Mutational analysis of a minibinder against glyoxalase

The target is a glyoxalase from Alphaproteobacteria.

Target sequence: MLSHVTVATRDFPQARRFYEPVMAALGLRIMYFNDTTPFISWANQAGDRPWFFLTLPQNGSTHEPGNGQMNALLAPDRATVDHVYSVAMENLGRCEGPPGLRLHYHADFYAAYVRDPDGNKLCFVCHEPEA

Starting binder sequence: SMFDFFKRNFPAMQAVVEKGPYTGADIIDVFEVLEELYENGEDVELTEEEFEELFEEVKEARNQ

Structure prediction before any mutation:
Amino acid sequence: MLSHVTVATRDFPQARRFYEPVMAALGLRIMYFNDTTPFISWANQAGDRPWFFLTLPQNGSTHEPGNGQMNALLAPDRATVDHVYSVAMENLGRCEGPPGLRLHYHADFYAAYVRDPDGNKLCFVCHEPEA
Amino acid sequence: SMFDFFKRNFPAMQAVVEKGPYTGADIIDVFEVLEELYENGEDVELTEEEFEELFEEVKEARNQ
Repeated sequence: MLSHVTVATRDFPQARRFYEPVMAALGLRIMYFNDTTPFISWANQAGDRPWFFLTLPQNGSTHEPGNGQMNALLAPDRATVDHVYSVAMENLGRCEGPPGLRLHYHADFYAAYVRDPDGNKLCFVCHEPEA
Repeated sequence: SMFDFFKRNFPAMQAVVEKGPYTGADIIDVFEVLEELYENGEDVELTEEEFEELFEEVKEARNQ
């Protein structure tokens, strides 16, 4: 399973504007932050893996998002998918697919797709039936 | 919890990070060491001097 995920940004303050409210909407909390490196991390309430890290590209190279790469983040219900999508759109996110069922996967696949300010693609997905 | 363990160590870690320069990769490597200490049942709070040593060790290891 995943130990952690590291996402690079060219503009740390801009990326924080997107990720802080998005991660909060998913029920994750900031684990460690410093503005010197810079570096910020999130975990669940207990601090368990996987951890999510945001920092500058290693060696100072320009960030280039991988073609076909996407981080899919679990949401506990469809309302959370709707909410985090709205939060992303309000905070420098770019729509790649609004919340809705994707029945070609399975009957309960409810997801939204966005890009963060650096062009990294994200999916917010709930696999549970509607409550 | 692991969160509480990390949080207790963050002030000393932050003081060292501010003296830098260290990279995000250095911080991630230090996170791995802290998690190992937690998993081994070591309820420790490292000093700034211990963090300085640790950050230099992970930085040097990456340059090997």

All structures and outcomes here are computed predictions, not measurements of binding.

(1) The first variant carries p.Met2Leu, p.Gln14Asn and p.Gly24Ala. Binder Met2 contacts target Ala46, Gly47 and Trp51, Gln14 hydrogen-bonds to target Tyr32, and Gly24 only grazes the surface. The variant scores level with the starting design, which remains the parent sequence. Asn14 adds a bond to target Asn34 and Ala24 meets target Phe39 and Thr55, but Leu2 keeps only the Ala46 backbone bond, so gains and losses may cancel.

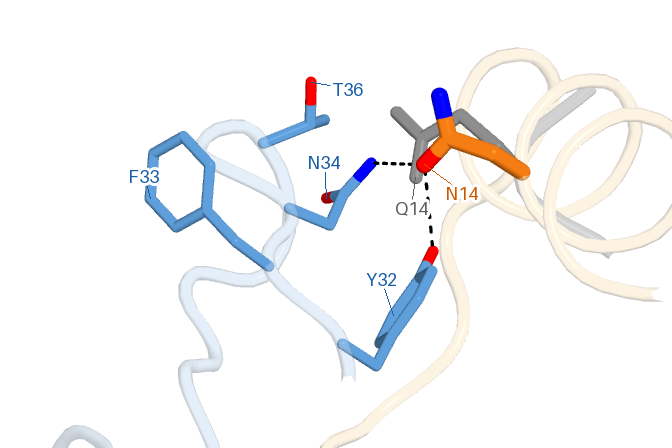
Binder p.Gln14Asn beside target Tyr32, Phe33, Asn34 and Thr36, with the old side chain gray, the new one orange and the target blue. Dashes in these pictures mark polar contacts in a single prediction; the text counts only contacts that most of the models share.

(2) The mutation p.Phe31Val replaces a ring in the binder's second helix that lies against target Met31, Tyr32, Phe39, Trp51 and Phe53. Predicted affinity decreases sharply, and the mutation is dropped. No reliable complex is modelled; valine is probably too short to fill this hydrophobic patch.

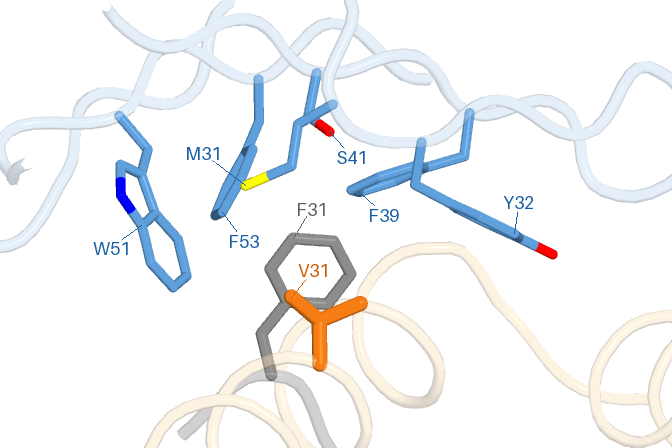
Binder p.Phe31Val with target Met31, Tyr32, Phe39, Trp51 and Phe53.

(3) Here p.Met2Leu and p.Gln14Asn join p.Phe3Met and p.Phe31Met. Binder Phe3 covers target Arg29 to Met31, Ala46 and Gly47, while Phe31 occupies the hydrophobic patch. This variant scores above the parent sequence and replaces it. Both methionines retain part of the rings' packing, Asn14 bonds to target Tyr32 and Asn34, and binder Lys7 reaches the target backbone. Long, flexible side chains may let the helices settle better, although no mutation is isolated.

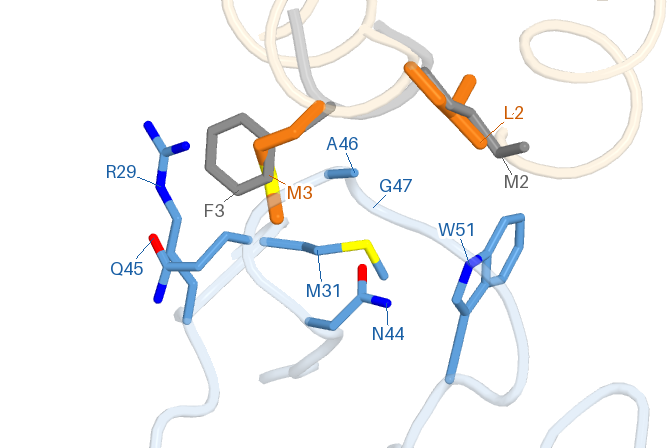
Binder p.Phe3Met and p.Met2Leu near target Arg29, Met31, Ala46, Gly47 and Trp51.

(4) Next come p.Leu2Tyr, p.Met3Tyr and p.Lys7Phe. Binder Leu2 and Met3 form backbone bonds with target Ala46, and Lys7 bonds to the backbone of target Ile30 and Met31. The combination is computed to be strongly unfavorable and is discarded. Its placement is uncertain, but three rings could crowd this end of the helix, and phenylalanine cannot reproduce lysine's hydrogen bonds.

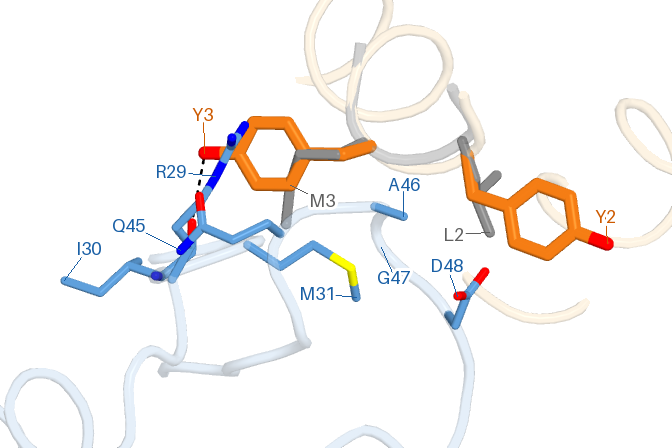
Binder p.Met3Tyr and p.Leu2Tyr beside target Arg29 to Met31 and Gln45 to Asp48.

(5) Tested alone, p.Gly24Ala adds a methyl group where the binder lightly brushes target Thr37, Phe39 and Thr55. It is expected to enhance affinity and enters the parent sequence. Ala24 rests on target Phe39 and Thr55, and binder Met31 gains contact with target Trp51. The methyl probably fills a small gap, and alanine also favors a helix more than glycine does.

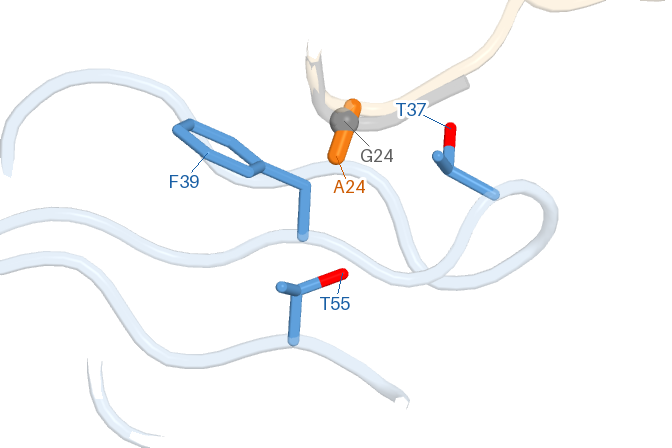
Binder p.Gly24Ala with target Thr37, Phe39 and Thr55.

(6) This variant combines p.Phe10Gln, p.Asn14Ile, p.Ile27Glu and p.Met31Leu. All four original binder residues touch target Tyr32, with Ile27 also against target Thr37 and Phe39. It scores far below the parent sequence, which stands. Gln10 and Glu27 make new hydrogen bonds, but Ile14 loses those of asparagine, and Leu31 no longer reaches target Met31 or Trp51. Burying glutamate among aromatic rings may add to the cost.

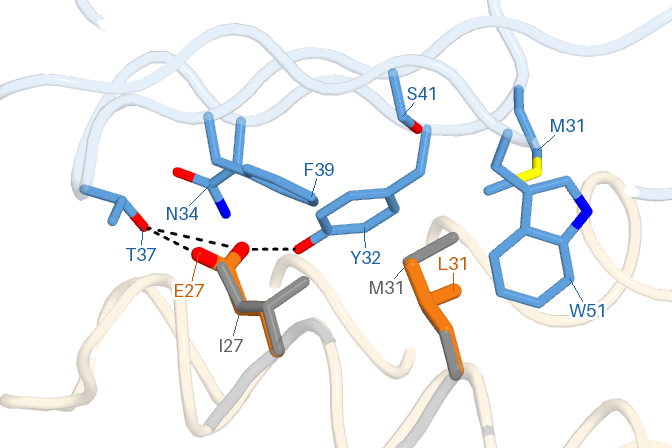
Binder p.Ile27Glu and p.Met31Leu with target Met31, Tyr32, Thr37, Phe39 and Trp51.

(7) The mutations are p.Phe6Met, p.Lys7Gln and p.Asp26Val. Binder Phe6 lies on target Met31 and Trp51, Lys7 bonds to the backbone near the like-charged target Arg29, and Asp26 has no lasting contact. The variant is expected to be a weaker binder and is not kept. Met6 misses target Trp51, and Gln7 keeps only the bond to target Ile30. These losses may matter, though Val26 could also affect the binder's own fold.

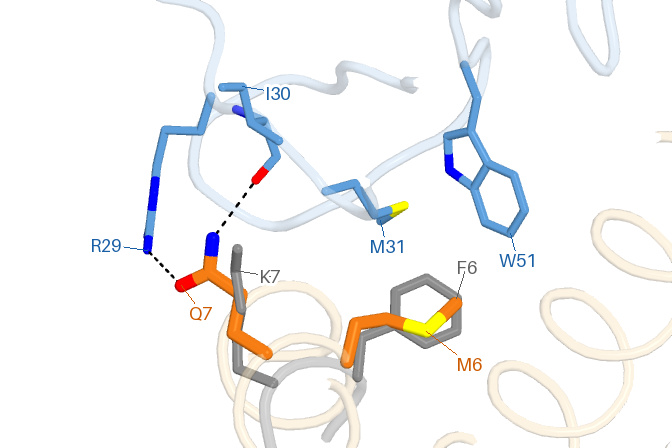
Binder p.Lys7Gln and p.Phe6Met with target Arg29, Ile30, Met31 and Trp51.

(8) In the binder's third helix, p.Leu54Ile changes a residue clear of the target. Predicted affinity is essentially unchanged, and leucine stays. Isoleucine is similar in size and likewise makes no lasting contact.

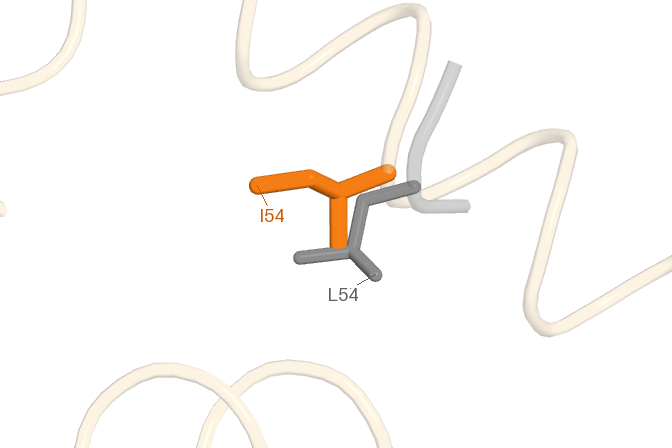
Binder p.Leu54Ile, with no target residue near enough to draw.

(9) Here p.Phe6Met accompanies p.Phe10Tyr, p.Thr23Ile and p.Ile27Leu. Binder Phe6 and Phe10 share target Met31, loop residue Thr23 skims target Thr37, and Ile27 contacts target Tyr32, Thr37 and Phe39. The set is expected to reduce affinity greatly and is rejected. Tyr10 gains backbone bonds and Ile23 remains peripheral, while Met6, Leu27 and Asn14 lose target Trp51, Thr37 and Asn34, respectively. The new bonds apparently cannot offset a poorer fit.

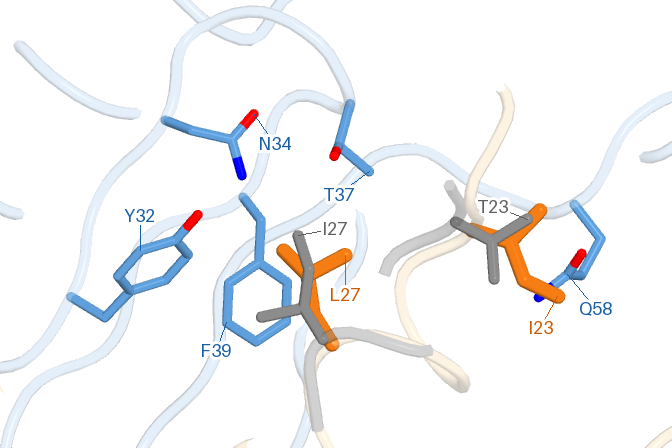
Binder p.Ile27Leu and p.Thr23Ile with target Tyr32, Thr37, Phe39 and Gln58.

(10) The next variant carries p.Phe10Ala, p.Ala15Lys and p.Glu32Ser. Binder Phe10 covers target Met31 and Tyr32, Ala15 is off the interface, and Glu32 forms a salt bridge with target Arg49. Predicted affinity increases, giving a new parent sequence. Ala10 still touches target Tyr32, Ser32 hydrogen-bonds to Arg49, and Lys15 stays clear. Removing the ring may let the first helix shift, since binder Met3 gains target Ile30 and Ala43, but other contacts vanish and the explanation is incomplete.

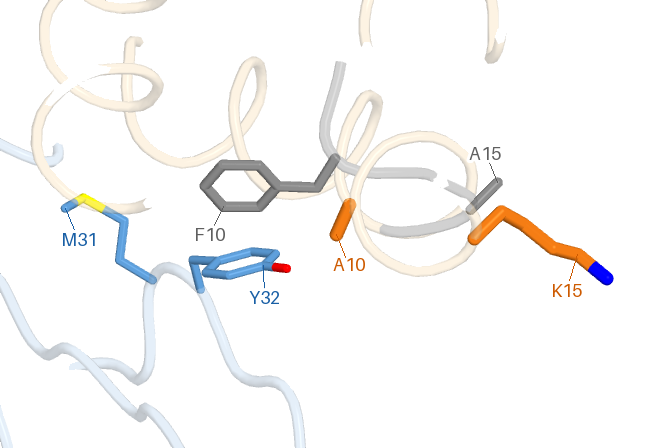
Binder p.Phe10Ala and p.Ala15Lys, shown with target Met31 and Tyr32.

(11) With p.Lys7Leu, p.Glu18Lys and p.Ile27Gln, the affected binder residues are a hydrogen-bond donor to target Ile30, a marginal neighbor of target Thr36, and the isoleucine on target Tyr32, Thr37 and Phe39. The variant scores below the parent sequence and is set aside. Leu7 loses the backbone bond, Lys18 stays marginal, and Gln27 trades packing on target Tyr32 for bonds to Asn34 and Thr37. Polarity seems to be removed where useful and added where packing serves better.

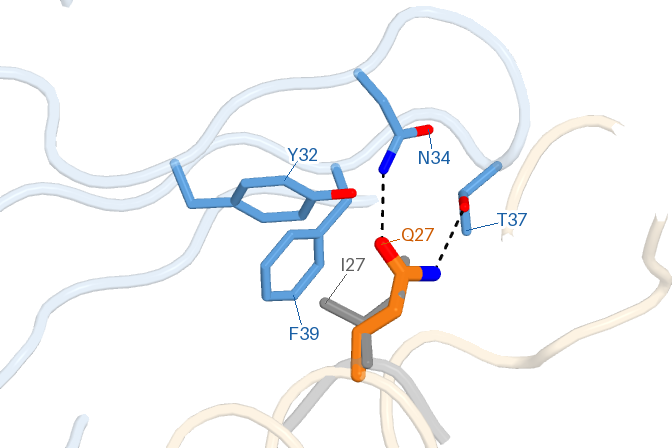
Binder p.Ile27Gln with target Tyr32, Asn34, Thr37 and Phe39.

(12) This variant introduces p.Phe6Lys, p.Glu18Ala and p.Glu35Lys. Binder Phe6 and Glu35 both touch target Trp51, Glu35 also pairs with target Arg49, and Glu18 is peripheral. It is expected to be a much weaker binder and is not retained. No dependable binding mode emerges. Plausibly, Lys35 repels the arginine while Lys6 brings charge onto a hydrophobic surface.

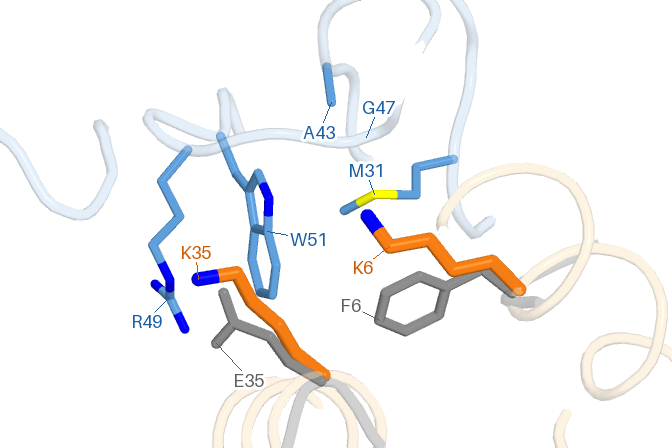
Binder p.Phe6Lys and p.Glu35Lys, overlaid on the parent's pose beside target Met31, Arg49 and Trp51.

(13) On its own, p.Lys7Gln alters the binder lysine that bonds to target Ile30 near Arg29. The mutation is computed to be neutral, so the parent sequence is unchanged. Glutamine keeps the backbone bond, which suggests that this bond matters more than relieving the charge repulsion.

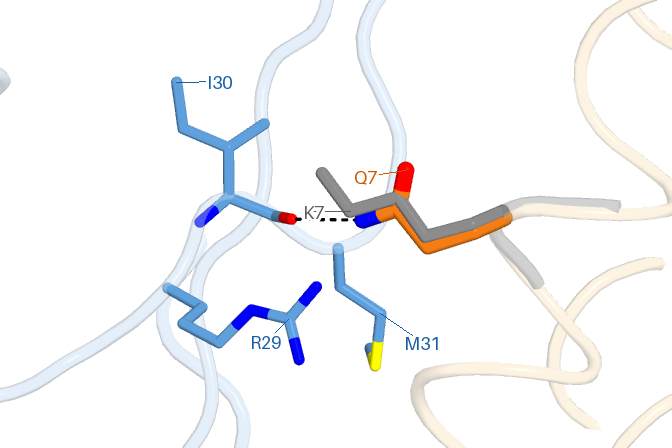
Binder p.Lys7Gln with target Arg29, Ile30 and Met31.

(14) Four mutations follow: p.Ala10Val, p.Glu18Asp, p.Tyr22Phe and p.Met31Gly. Binder Ala10 touches target Tyr32, Glu18 and Tyr22 graze target Thr36 and Thr37, and Met31 rests on target Tyr32, Phe39 and Trp51. Predicted affinity decreases steeply, and none is kept. Val10 adds target Phe33 and Asp18 bonds to target Asn34 and Thr36, but Gly31 leaves the hydrophobic patch almost bare. Given the second variant, that vacancy is the likeliest cause.

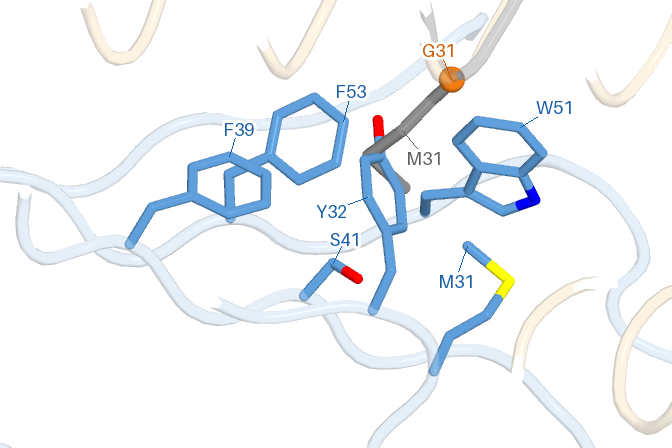
Binder p.Met31Gly with target Met31, Tyr32, Phe39, Trp51 and Phe53.

(15) The variant comprises p.Val17Glu, p.Glu18Arg and p.Glu35Val. Binder Val17 lies against target Asn34, Glu18 is near target Thr36, and Glu35 pairs with target Arg49. It scores far below the parent sequence and is discarded. Glu17 bonds to target Tyr32, Asn34 and Thr37, and Arg18 rests on Thr36. However, Val35 keeps only target Trp51, and binder Ser32 also releases Arg49. Leaving that arginine unpartnered may outweigh the gains.

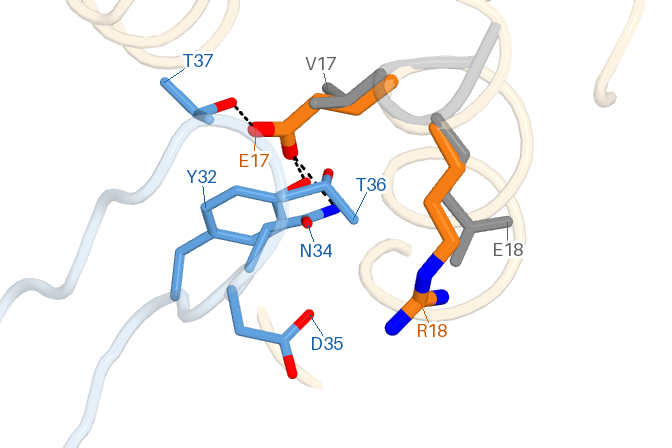
Binder p.Val17Glu and p.Glu18Arg with target Tyr32, Asn34, Thr36 and Thr37.

(16) Here p.Phe6Met and p.Lys7Gln return alongside p.Ala12Val and p.Glu18Asn. Binder Phe6 covers target Met31 and Trp51, Lys7 bonds to target Ile30, Ala12 is off the interface, and Glu18 skims target Thr36. The combination is computed to be favorable and becomes the parent sequence. This time Met6 retains Trp51. Gln7 and binder Asp4 both engage target Arg29, Asn18 bonds to target Asn34 and Thr36, and Val12 stays clear. Since p.Lys7Gln alone is neutral, the gain probably depends on the accompanying mutations.

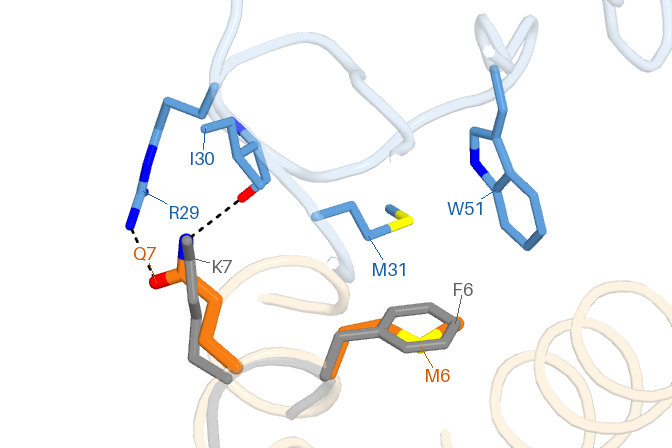
Binder p.Lys7Gln and p.Phe6Met beside target Arg29, Ile30, Met31 and Trp51.

(17) This variant carries p.Met3Leu, p.Gln7Leu, p.Asn18Gln and p.Ile28Phe. Binder Met3 spans the target's Arg29 strand and Ala46 loop, Gln7 and Asn18 supply hydrogen bonds, and Ile28 contacts target Phe39 and Phe53. It is expected to reduce affinity substantially and is rejected. Leu3 covers less, Leu7 and Gln18 lose their bonds, and binder Asp4 leaves target Arg29. Phe28 exchanges target Phe39 for His4 and Trp51. The damage is probably cumulative.

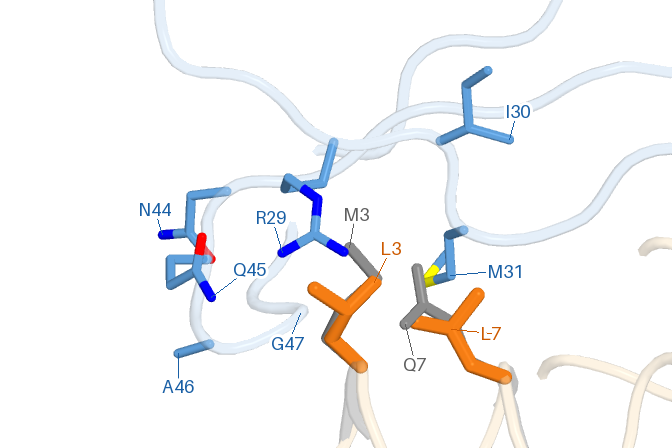
Binder p.Met3Leu and p.Gln7Leu with target Arg29 to Met31 and Asn44 to Gly47.

The best design is the sixteenth variant, which accumulates the mutations of variants 3, 5, 10 and 16. It scores far above the starting design, with a confidently predicted interface.

Final binder sequence: SLMDFMQRNAPVMNKVVNKGPYTAADIIDVMSVLEELYENGEDVELTEEEFEELFEEVKEARNQ

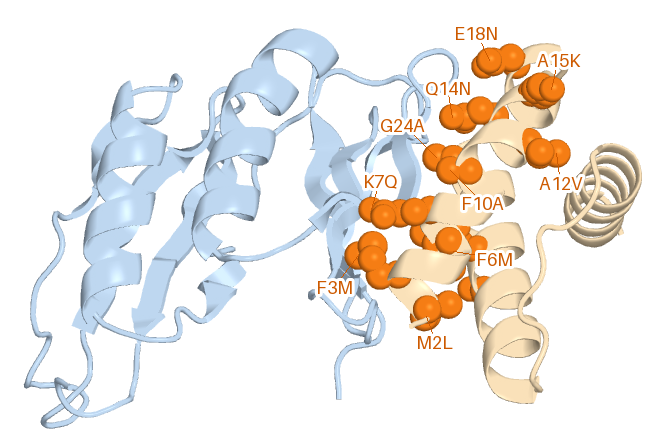
The final complex, with the target pale blue, the binder pale orange and side chains differing from the start as orange spheres.

The predictions favor hydrophobic coverage of the target strands bearing Met31, Tyr32, Phe39, Trp51 and Phe53. On the binder, this means a long nonpolar side chain at position 31, methionines at 3 and 6, isoleucines at 27 and 28, and alanines at 10 and 24. Around that core, they favor polar partners: binder Asp4 and Gln7 for target Arg29 and the Ile30 backbone, Asn14 and Asn18 for target Tyr32, Asn34 and Thr36, and Ser32 and Glu35 for target Arg49. Backbone bonds from binder positions 2 and 3 hold target Ala46.

The clearest thing to avoid is a short side chain at binder position 31. Less certainly, because the mutations come in groups, the predictions disfavor polar residues at 27, nonpolar residues at 7, lysine at 6, paired tyrosines at 2 and 3, and loss of the acid at 35. Extra hydrogen bonds are not predicted to rescue a design that gives up core packing or the Arg49 salt bridge.